# Side-chain edits in a minibinder against a bacterial nucleotidyltransferase domain-containing protein

The starting design is an 89-residue helical minibinder that lies against a bacterial nucleotidyltransferase domain-containing protein. All structures and binding effects described here come from computation, not measurement.

Target sequence: MHEKSFNSVQIFYPEFSKKHILNILSKNIHRLNEVLPLAKVILFGSYAKGRYSIESDVDLLIVYKGDRKSDVYSTVKKILRIPRLEPHIYTEGEYEEMKDTIGKMLSDGCEVIW

Starting design: QFYYLTFEDLIYIIVVAEMLLKKLKYDADSIKSPKKREKILEERRKEYRKLRREAIRELRKLLPKPRKESDKIIEKSVEELREEMAKKQ

Modelled complex:
Amino acid sequence: MHEKSFNSVQIFYPEFSKKHILNILSKNIHRLNEVLPLAKVILFGSYAKGRYSIESDVDLLIVYKGDRKSDVYSTVKKILRIPRLEPHIYTEGEYEEMKDTIGKMLSDGCEVIW
Amino acid sequence: QFYYLTFEDLIYIIVVAEMLLKKLKYDADSIKSPKKREKILEERRKEYRKLRREAIRELRKLLPKPRKESDKIIEKSVEELREEMAKKQ
């Protein structure tokens, strides 16, 4: 049973932390793959670099298999349920076309999720 | 030039800006060129990020609390309004 003592409890909520974001991803990424077959998922930006605050978005590159689908942004946000998620979503074909631009996005630091 | 903005006004600004960027992402689905799509989205992401940063900084000034506690209050308030507005859909 959790003991509540204000003398020994520091109020830090992990819901804005990188650790919390990675935990949400681990819970939900397989469900996303069932609906949107994933080729690549990469965390980048402030969260990947450990330099984030409540001012920061959670930047996530998502590359999926197959032809372009409609409503992918809605599907990703509903399934992942990540606070302040900023998804960058491409098909594999689009990823190849955008490879230089995406390389620049990832160049300051990134973390492979899928 | 400047109107006094309440705590609730600033929270509303953040949530409405999020909704507008979300709508742009849906509208951008119709743009076949990924280079064009990314350019438009990144321009609007920059605008949204600036607005969010400025709004949060004003919100911190309105709260007489340490920054970590203020940030938790702000994020909770944003989440509550986001949920409230989603229920009106």

On binder helix 1, Lys25 and Tyr26 rest on target Tyr73, while Asp29 hydrogen-bonds to the preceding target loop. Helix 2 supplies most of the interface. It begins against target Glu94, Glu97 and Met98, then presents a series of arginines to the acidic target residues Glu86, Asp59, Asp57 and Glu55. Helix 3 meets target Phe16, Ile54 and Arg84.

Each candidate is built on and compared with the baseline, the best design so far.

## 1. K35L and R60N

Relative to the baseline, K35L with R60N is predicted to disfavor complex formation. Binder Leu35 touches target Met98 as the lysine does, but Asn60 gives up the salt bridge to target Glu55, which binder Arg67 takes over. The replacement bridge may be a poorer one, although neither edit is tested alone.

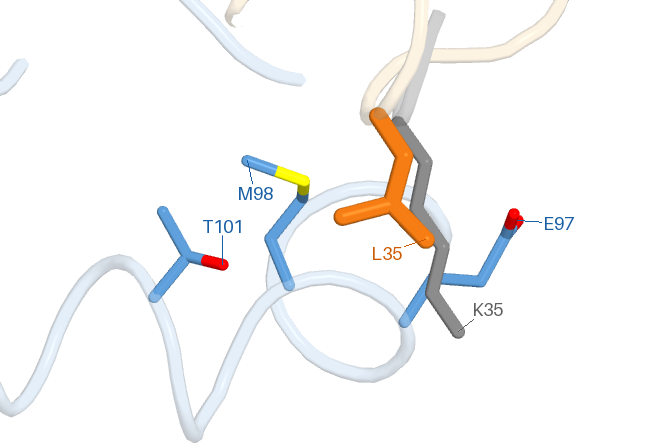
K35L beside target Glu97, Met98 and Thr101, with the old side chain gray, the new one orange and target residues blue. Here and below, any dashes link polar atoms that lie close in one sampled model; a bond that most other predictions lack is treated as absent in the text.

## 2. R53K

In the R53K variant, predicted recognition of the target is essentially intact. Binder Arg53 only grazes target Glu55, and lysine settles against it with the same charge. The exchange offers no clear advantage and is not kept.

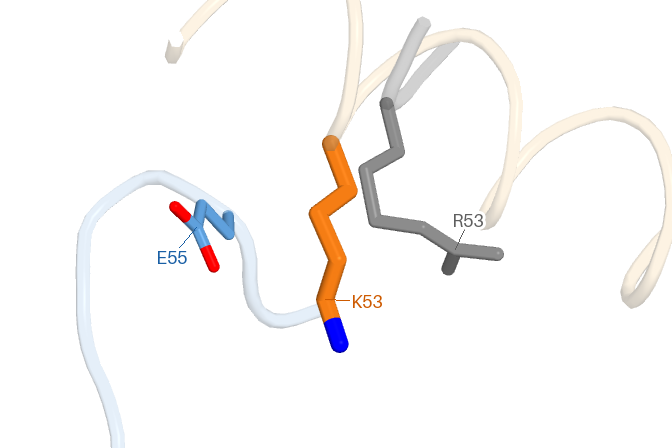
R53K beside target Glu55.

## 3. R37K

Once R37K is in the sequence, affinity is expected to be much lower. Binder Arg37, early in helix 2, forms a salt bridge with target Glu94 despite lying near target Arg68. The lysine variant cannot be placed reliably on the target, so its contacts are unknown, but positive charge alone appears insufficient here.

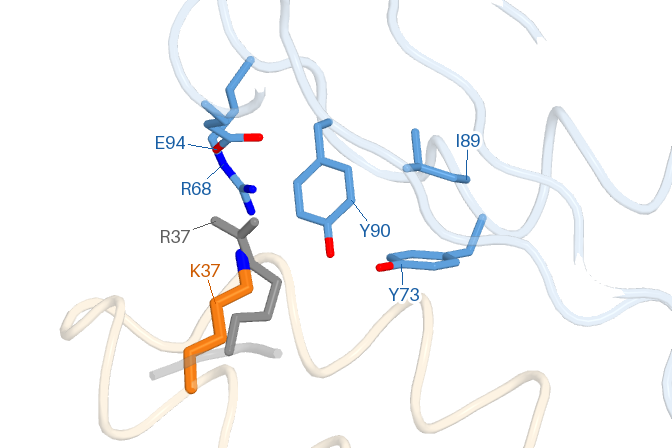
R37K overlaid on the baseline pose, near target Arg68, Tyr90 and Glu94.

## 4. R37L

The computed effect of R37L on binding, judged against the baseline, is a large reduction. Leucine cannot pair with target Glu94, and again no dependable binding mode emerges. Together with R37K, this suggests that the site needs the reach and hydrogen-bonding geometry of arginine.

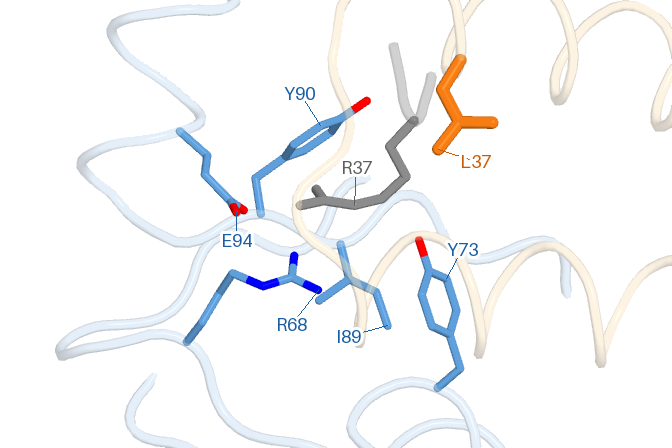
R37L overlaid on the baseline pose, near target Arg68, Tyr90 and Glu94.

## 5. R45S and Y48Q

With R45S and Y48Q, modelled engagement with the target likely fades. In the middle of helix 2, binder Arg45 pairs with target Glu86, lies against His88 and hydrogen-bonds to the Pro87 backbone. The short serine keeps none of these contacts. Binder Gln48 loses only a glancing contact with target Asp57, so R45S is the more plausible cause, though it is not isolated.

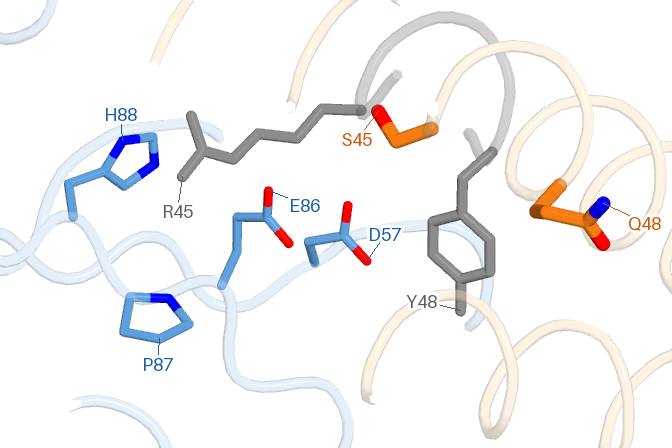
R45S and Y48Q with target Asp57, Glu86, Pro87 and His88.

## 6. D71W and I74V

With D71W and I74V in helix 3, the binder is predicted to hold the target less firmly. Both original residues touch target Ile54. Binder Trp71 keeps that contact and also reaches target Tyr13 and Phe16, whereas the shorter Val74 disengages. Binder Arg52 and Ile56 also lose target Ile54, and Glu75 loses target Phe16, suggesting that the new packing comes at the expense of existing contacts.

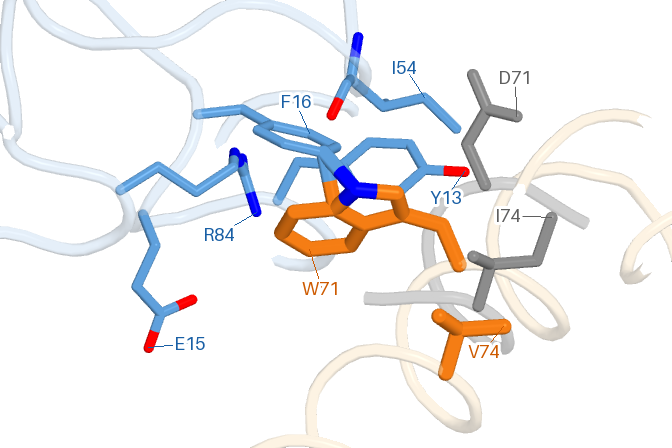
D71W and I74V with target Tyr13, Phe16 and Ile54.

## 7. R49K

Compared with the baseline, R49K seems to disfavor the modelled complex. Binder Arg49 on helix 2 bridges target Asp57 and Asp59, while lysine merely brushes Asp57. The broad guanidinium group can probably span neighboring carboxylates in a way that a single amine cannot.

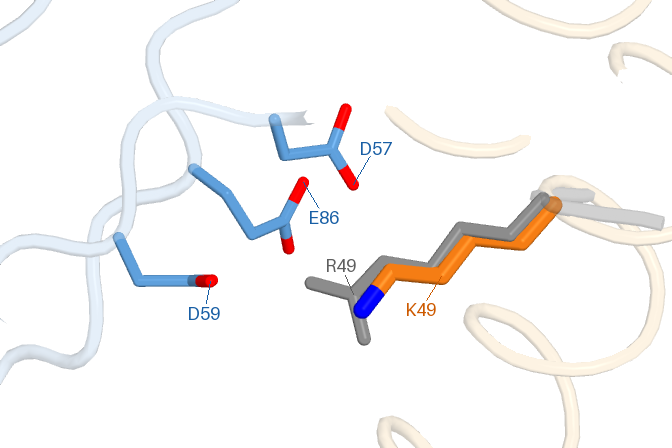
R49K with target Asp57, Asp59 and Glu86.

## 8. D29S and R52K

In the variant carrying D29S and R52K, computed recognition is about the same. Binder Ser29 retains the backbone hydrogen bond to target Arg68, bonds to the backbone of target Ser70 instead of Asp71, and removes a close pairing of like charges. Binder Lys52 trades arginine's hydrogen bond to the target Ile54 backbone and its packing against Arg84 for contact with Glu55 and a salt bridge to Asp57. Gains and losses may cancel, and neither edit is kept.

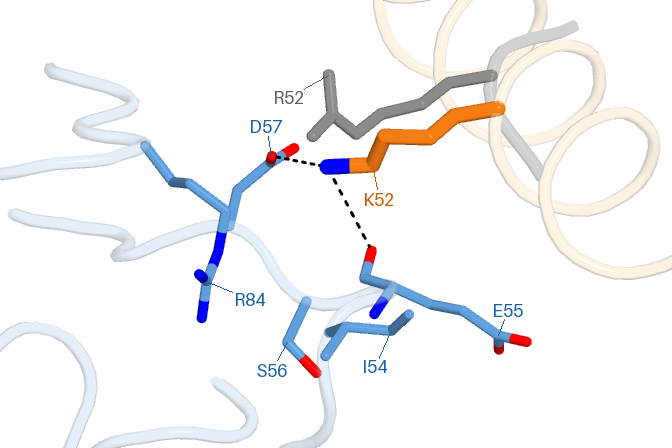
R52K with target Ile54, Glu55, Asp57 and Arg84.

## 9. K25I and K35N

Once K25I and K35N are introduced, predicted affinity is far lower. In the baseline, binder Lys25 lies on target Tyr73 and pairs with Glu86, while binder Lys35 touches target Met98. The variant has no trustworthy placement. Isoleucine cannot form the salt bridge and asparagine offers less nonpolar surface, so either edit could contribute.

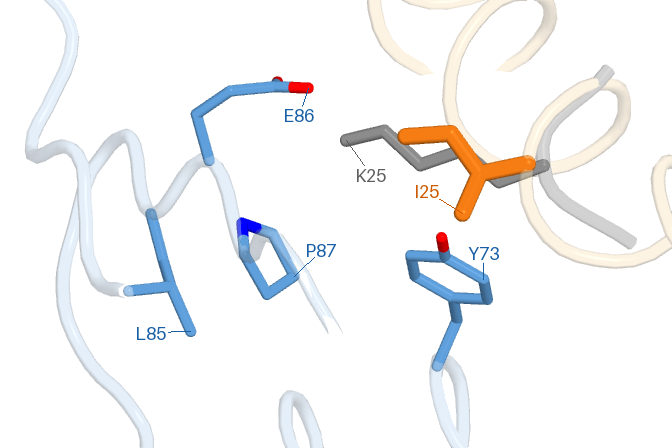
K25I overlaid on the baseline pose, near target Tyr73 and Glu86.

## 10. R52W

The predicted effect of R52W is a reduction in binding. Binder Arg52 on helix 2 hydrogen-bonds to the target Ile54 backbone and lies against Arg84, whereas tryptophan finds no lasting contact. Salt bridges from binder Arg49 to target Asp59 and from binder Glu75 to target Arg84 also disappear. Despite some new contacts elsewhere, the bulky ring seems poorly suited to these largely polar loops.

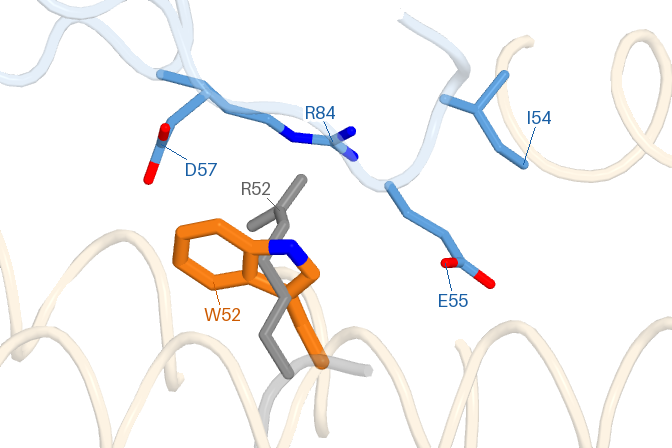
R52W with target Ile54, Glu55, Asp57 and Arg84.

## 11. P34L and D71S

With P34L and D71S, computed engagement likely fades sharply. At the start of helix 2, binder Leu34 keeps proline's contacts with target Glu94, Glu97 and Met98 and adds Tyr90, while binder Ser71 still touches target Ile54. Binder Lys35 leaves target Met98, but such modest changes do not explain so large a loss.

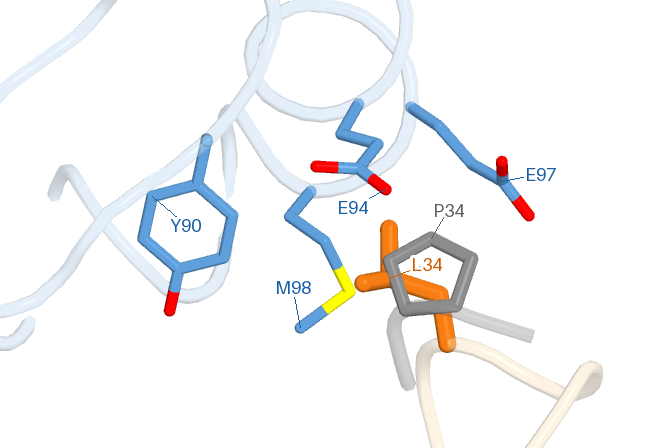
P34L with target Tyr90, Glu94, Glu97 and Met98.

## 12. R52A

With R52A, the binder is expected to hold the target much less firmly. Alanine reaches neither target Ile54 nor Arg84. Since tryptophan is also unfavorable and lysine is tolerated alongside D29S, this position appears to prefer a long, flexible, positive side chain.

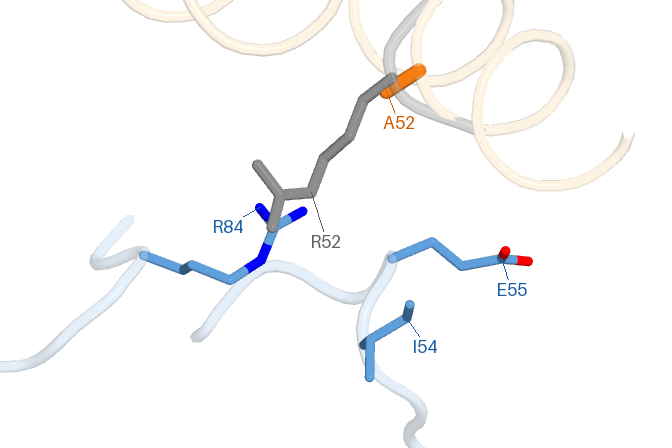
R52A with target Ile54, Glu55 and Arg84.

## 13. E38F

Relative to the baseline, E38F is predicted to favor complex formation. Binder Glu38 on helix 2 hydrogen-bonds to target Tyr90 and touches Met98. Phenylalanine forgoes the hydrogen bond but lies across target Met98, Thr101 and Met105, and binder Pro34 gains contact with target Tyr90. This methionine-rich patch probably suits an aromatic ring better than a carboxylate, which is costly to remove from water. E38F is carried forward into the baseline.

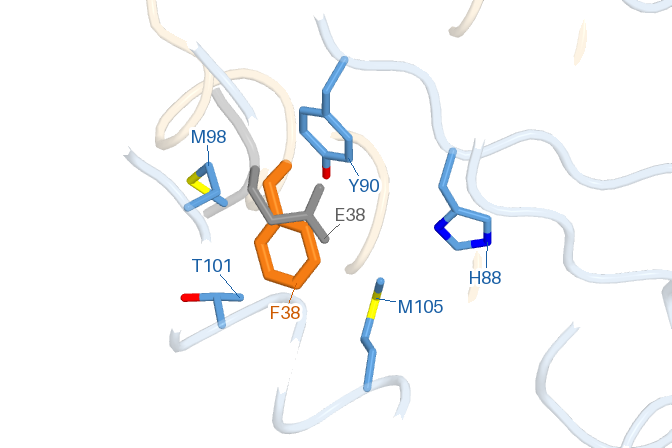
E38F with target Tyr90, Met98, Thr101 and Met105.

## 14. F38R

In the F38R variant, predicted recognition is much poorer than in the new baseline. The ring covering target Met98, Thr101 and Met105 is gone, and the binder's position becomes uncertain. A charged group is presumably a poor match for this mostly nonpolar surface.

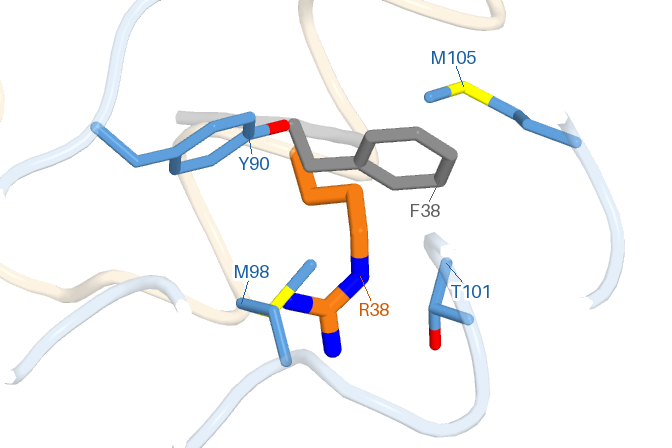
F38R overlaid on the baseline pose, near target Met98, Thr101 and Met105.

## 15. R45W

Once R45W is present, computed affinity is much lower. Binder Trp45 hydrogen-bonds to target Asp57 and touches Asp59 and Glu86, but lacks arginine's salt bridge to Glu86 and its hydrogen bonds to Pro87 and His88. Binder Tyr26 also leaves target Tyr73. In line with the candidate containing R45S, this acidic site seems to need arginine's charge and hydrogen bonding, which bulk does not replace.

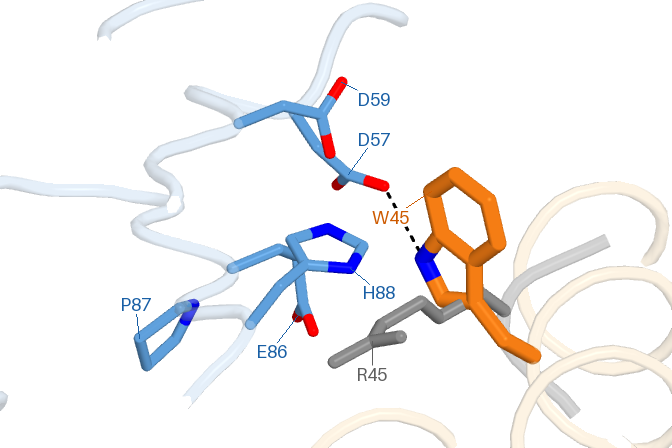
R45W with target Asp57, Asp59, Glu86 and His88.

## 16. E8W

Judged against the baseline, the modelled effect of E8W on binding is about neutral. Neither glutamate nor tryptophan at this helix 1 position makes lasting contact with the target, which probably explains the tolerance. Binder Arg52 rearranges its contacts without evident consequence, and the edit is not kept.

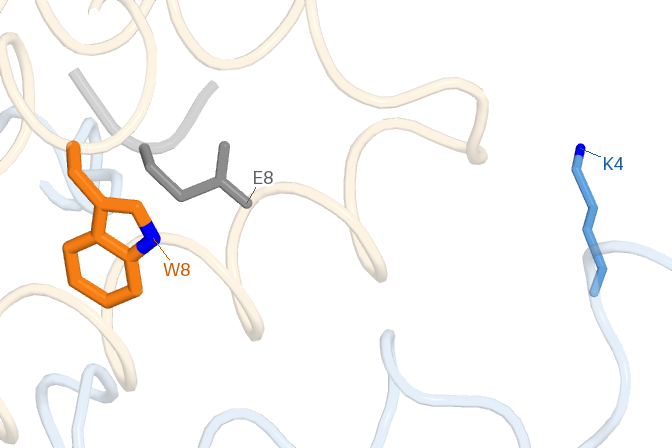
E8W with target Lys4.

## 17. F38K

The F38K variant's predicted engagement with the target falls steeply. No reliable arrangement of the complex is found once lysine replaces the binder's ring. As with arginine, the likely cause is lost nonpolar packing together with a positive charge facing target Met98 and Met105.

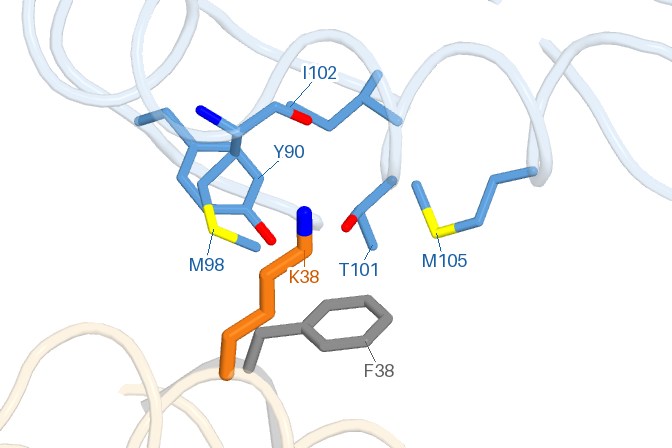
F38K overlaid on the baseline pose, near target Met98, Thr101, Ile102 and Met105.

## 18. K22D and Y26E

With K22D and Y26E in helix 1, the binder is predicted to hold the target more firmly. Binder Lys22 has no stable partner, whereas Asp22 forms a salt bridge with target Lys77 and both touches and hydrogen-bonds to Tyr73. Binder Glu26 keeps tyrosine's contact with target Tyr73 but not Ser74, and binder Asp29 gains contacts with target Val72 and the Tyr73 backbone. A more acidic helix face plausibly complements target Lys77, although the two contributions cannot be separated. Both edits are carried forward.

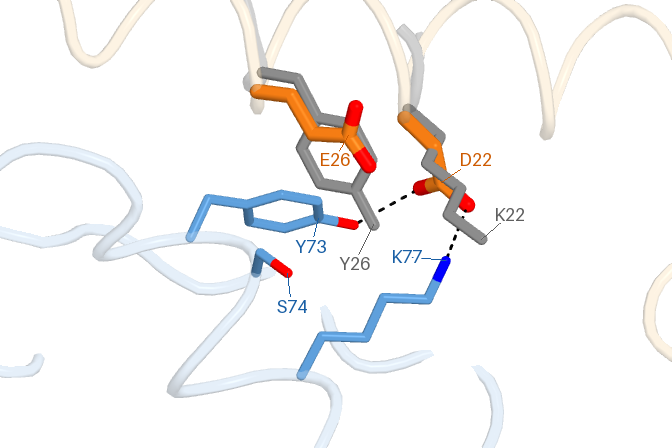
Y26E and K22D with target Tyr73, Ser74 and Lys77.

## Final design

The best design combines K22D, Y26E and E38F. It is predicted to bind far better than the starting design, and its interface is modelled with confidence.

Final sequence: QFYYLTFEDLIYIIVVAEMLLDKLKEDADSIKSPKKRFKILEERRKEYRKLRREAIRELRKLLPKPRKESDKIIEKSVEELREEMAKKQ

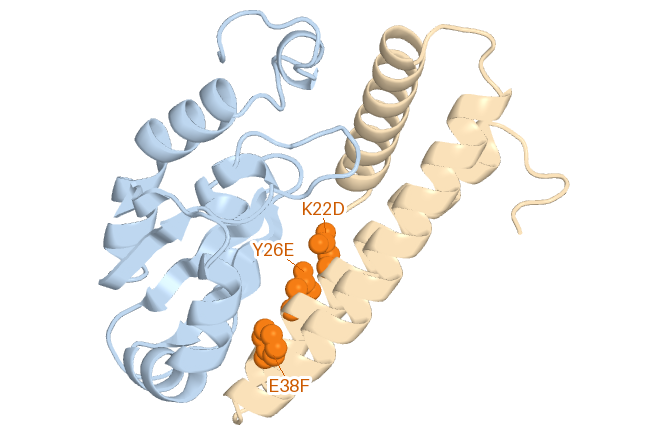
The final complex, with the target pale blue, the binder pale orange and side chains that differ from the start as orange spheres.

## What the target wants from a binder

The predictions favor arginines along binder helix 2: Arg37 for target Glu94, Arg45 for target Glu86 and the adjoining strand, and Arg49 for target Asp57 and Asp59. Binder position 52 also appears to need a long, positive side chain. At position 38 they favor phenylalanine against target Met98, Thr101 and Met105. On helix 1 they favor Asp22 and Glu26 together near target Tyr73 and Lys77, with binder Lys25 still paired to target Glu86.

They disfavor lysine at binder positions 37 and 49, leucine at 37, positive charge at 38, and small or bulky aromatic residues at 45 and 52. Paired edits also suggest caution in changing binder Pro34, Lys35, Arg60 or the helix 3 residues that meet target Ile54. Extra contact alone does not ensure better predicted binding, and the gains come where a side chain's chemistry matches the surface it faces.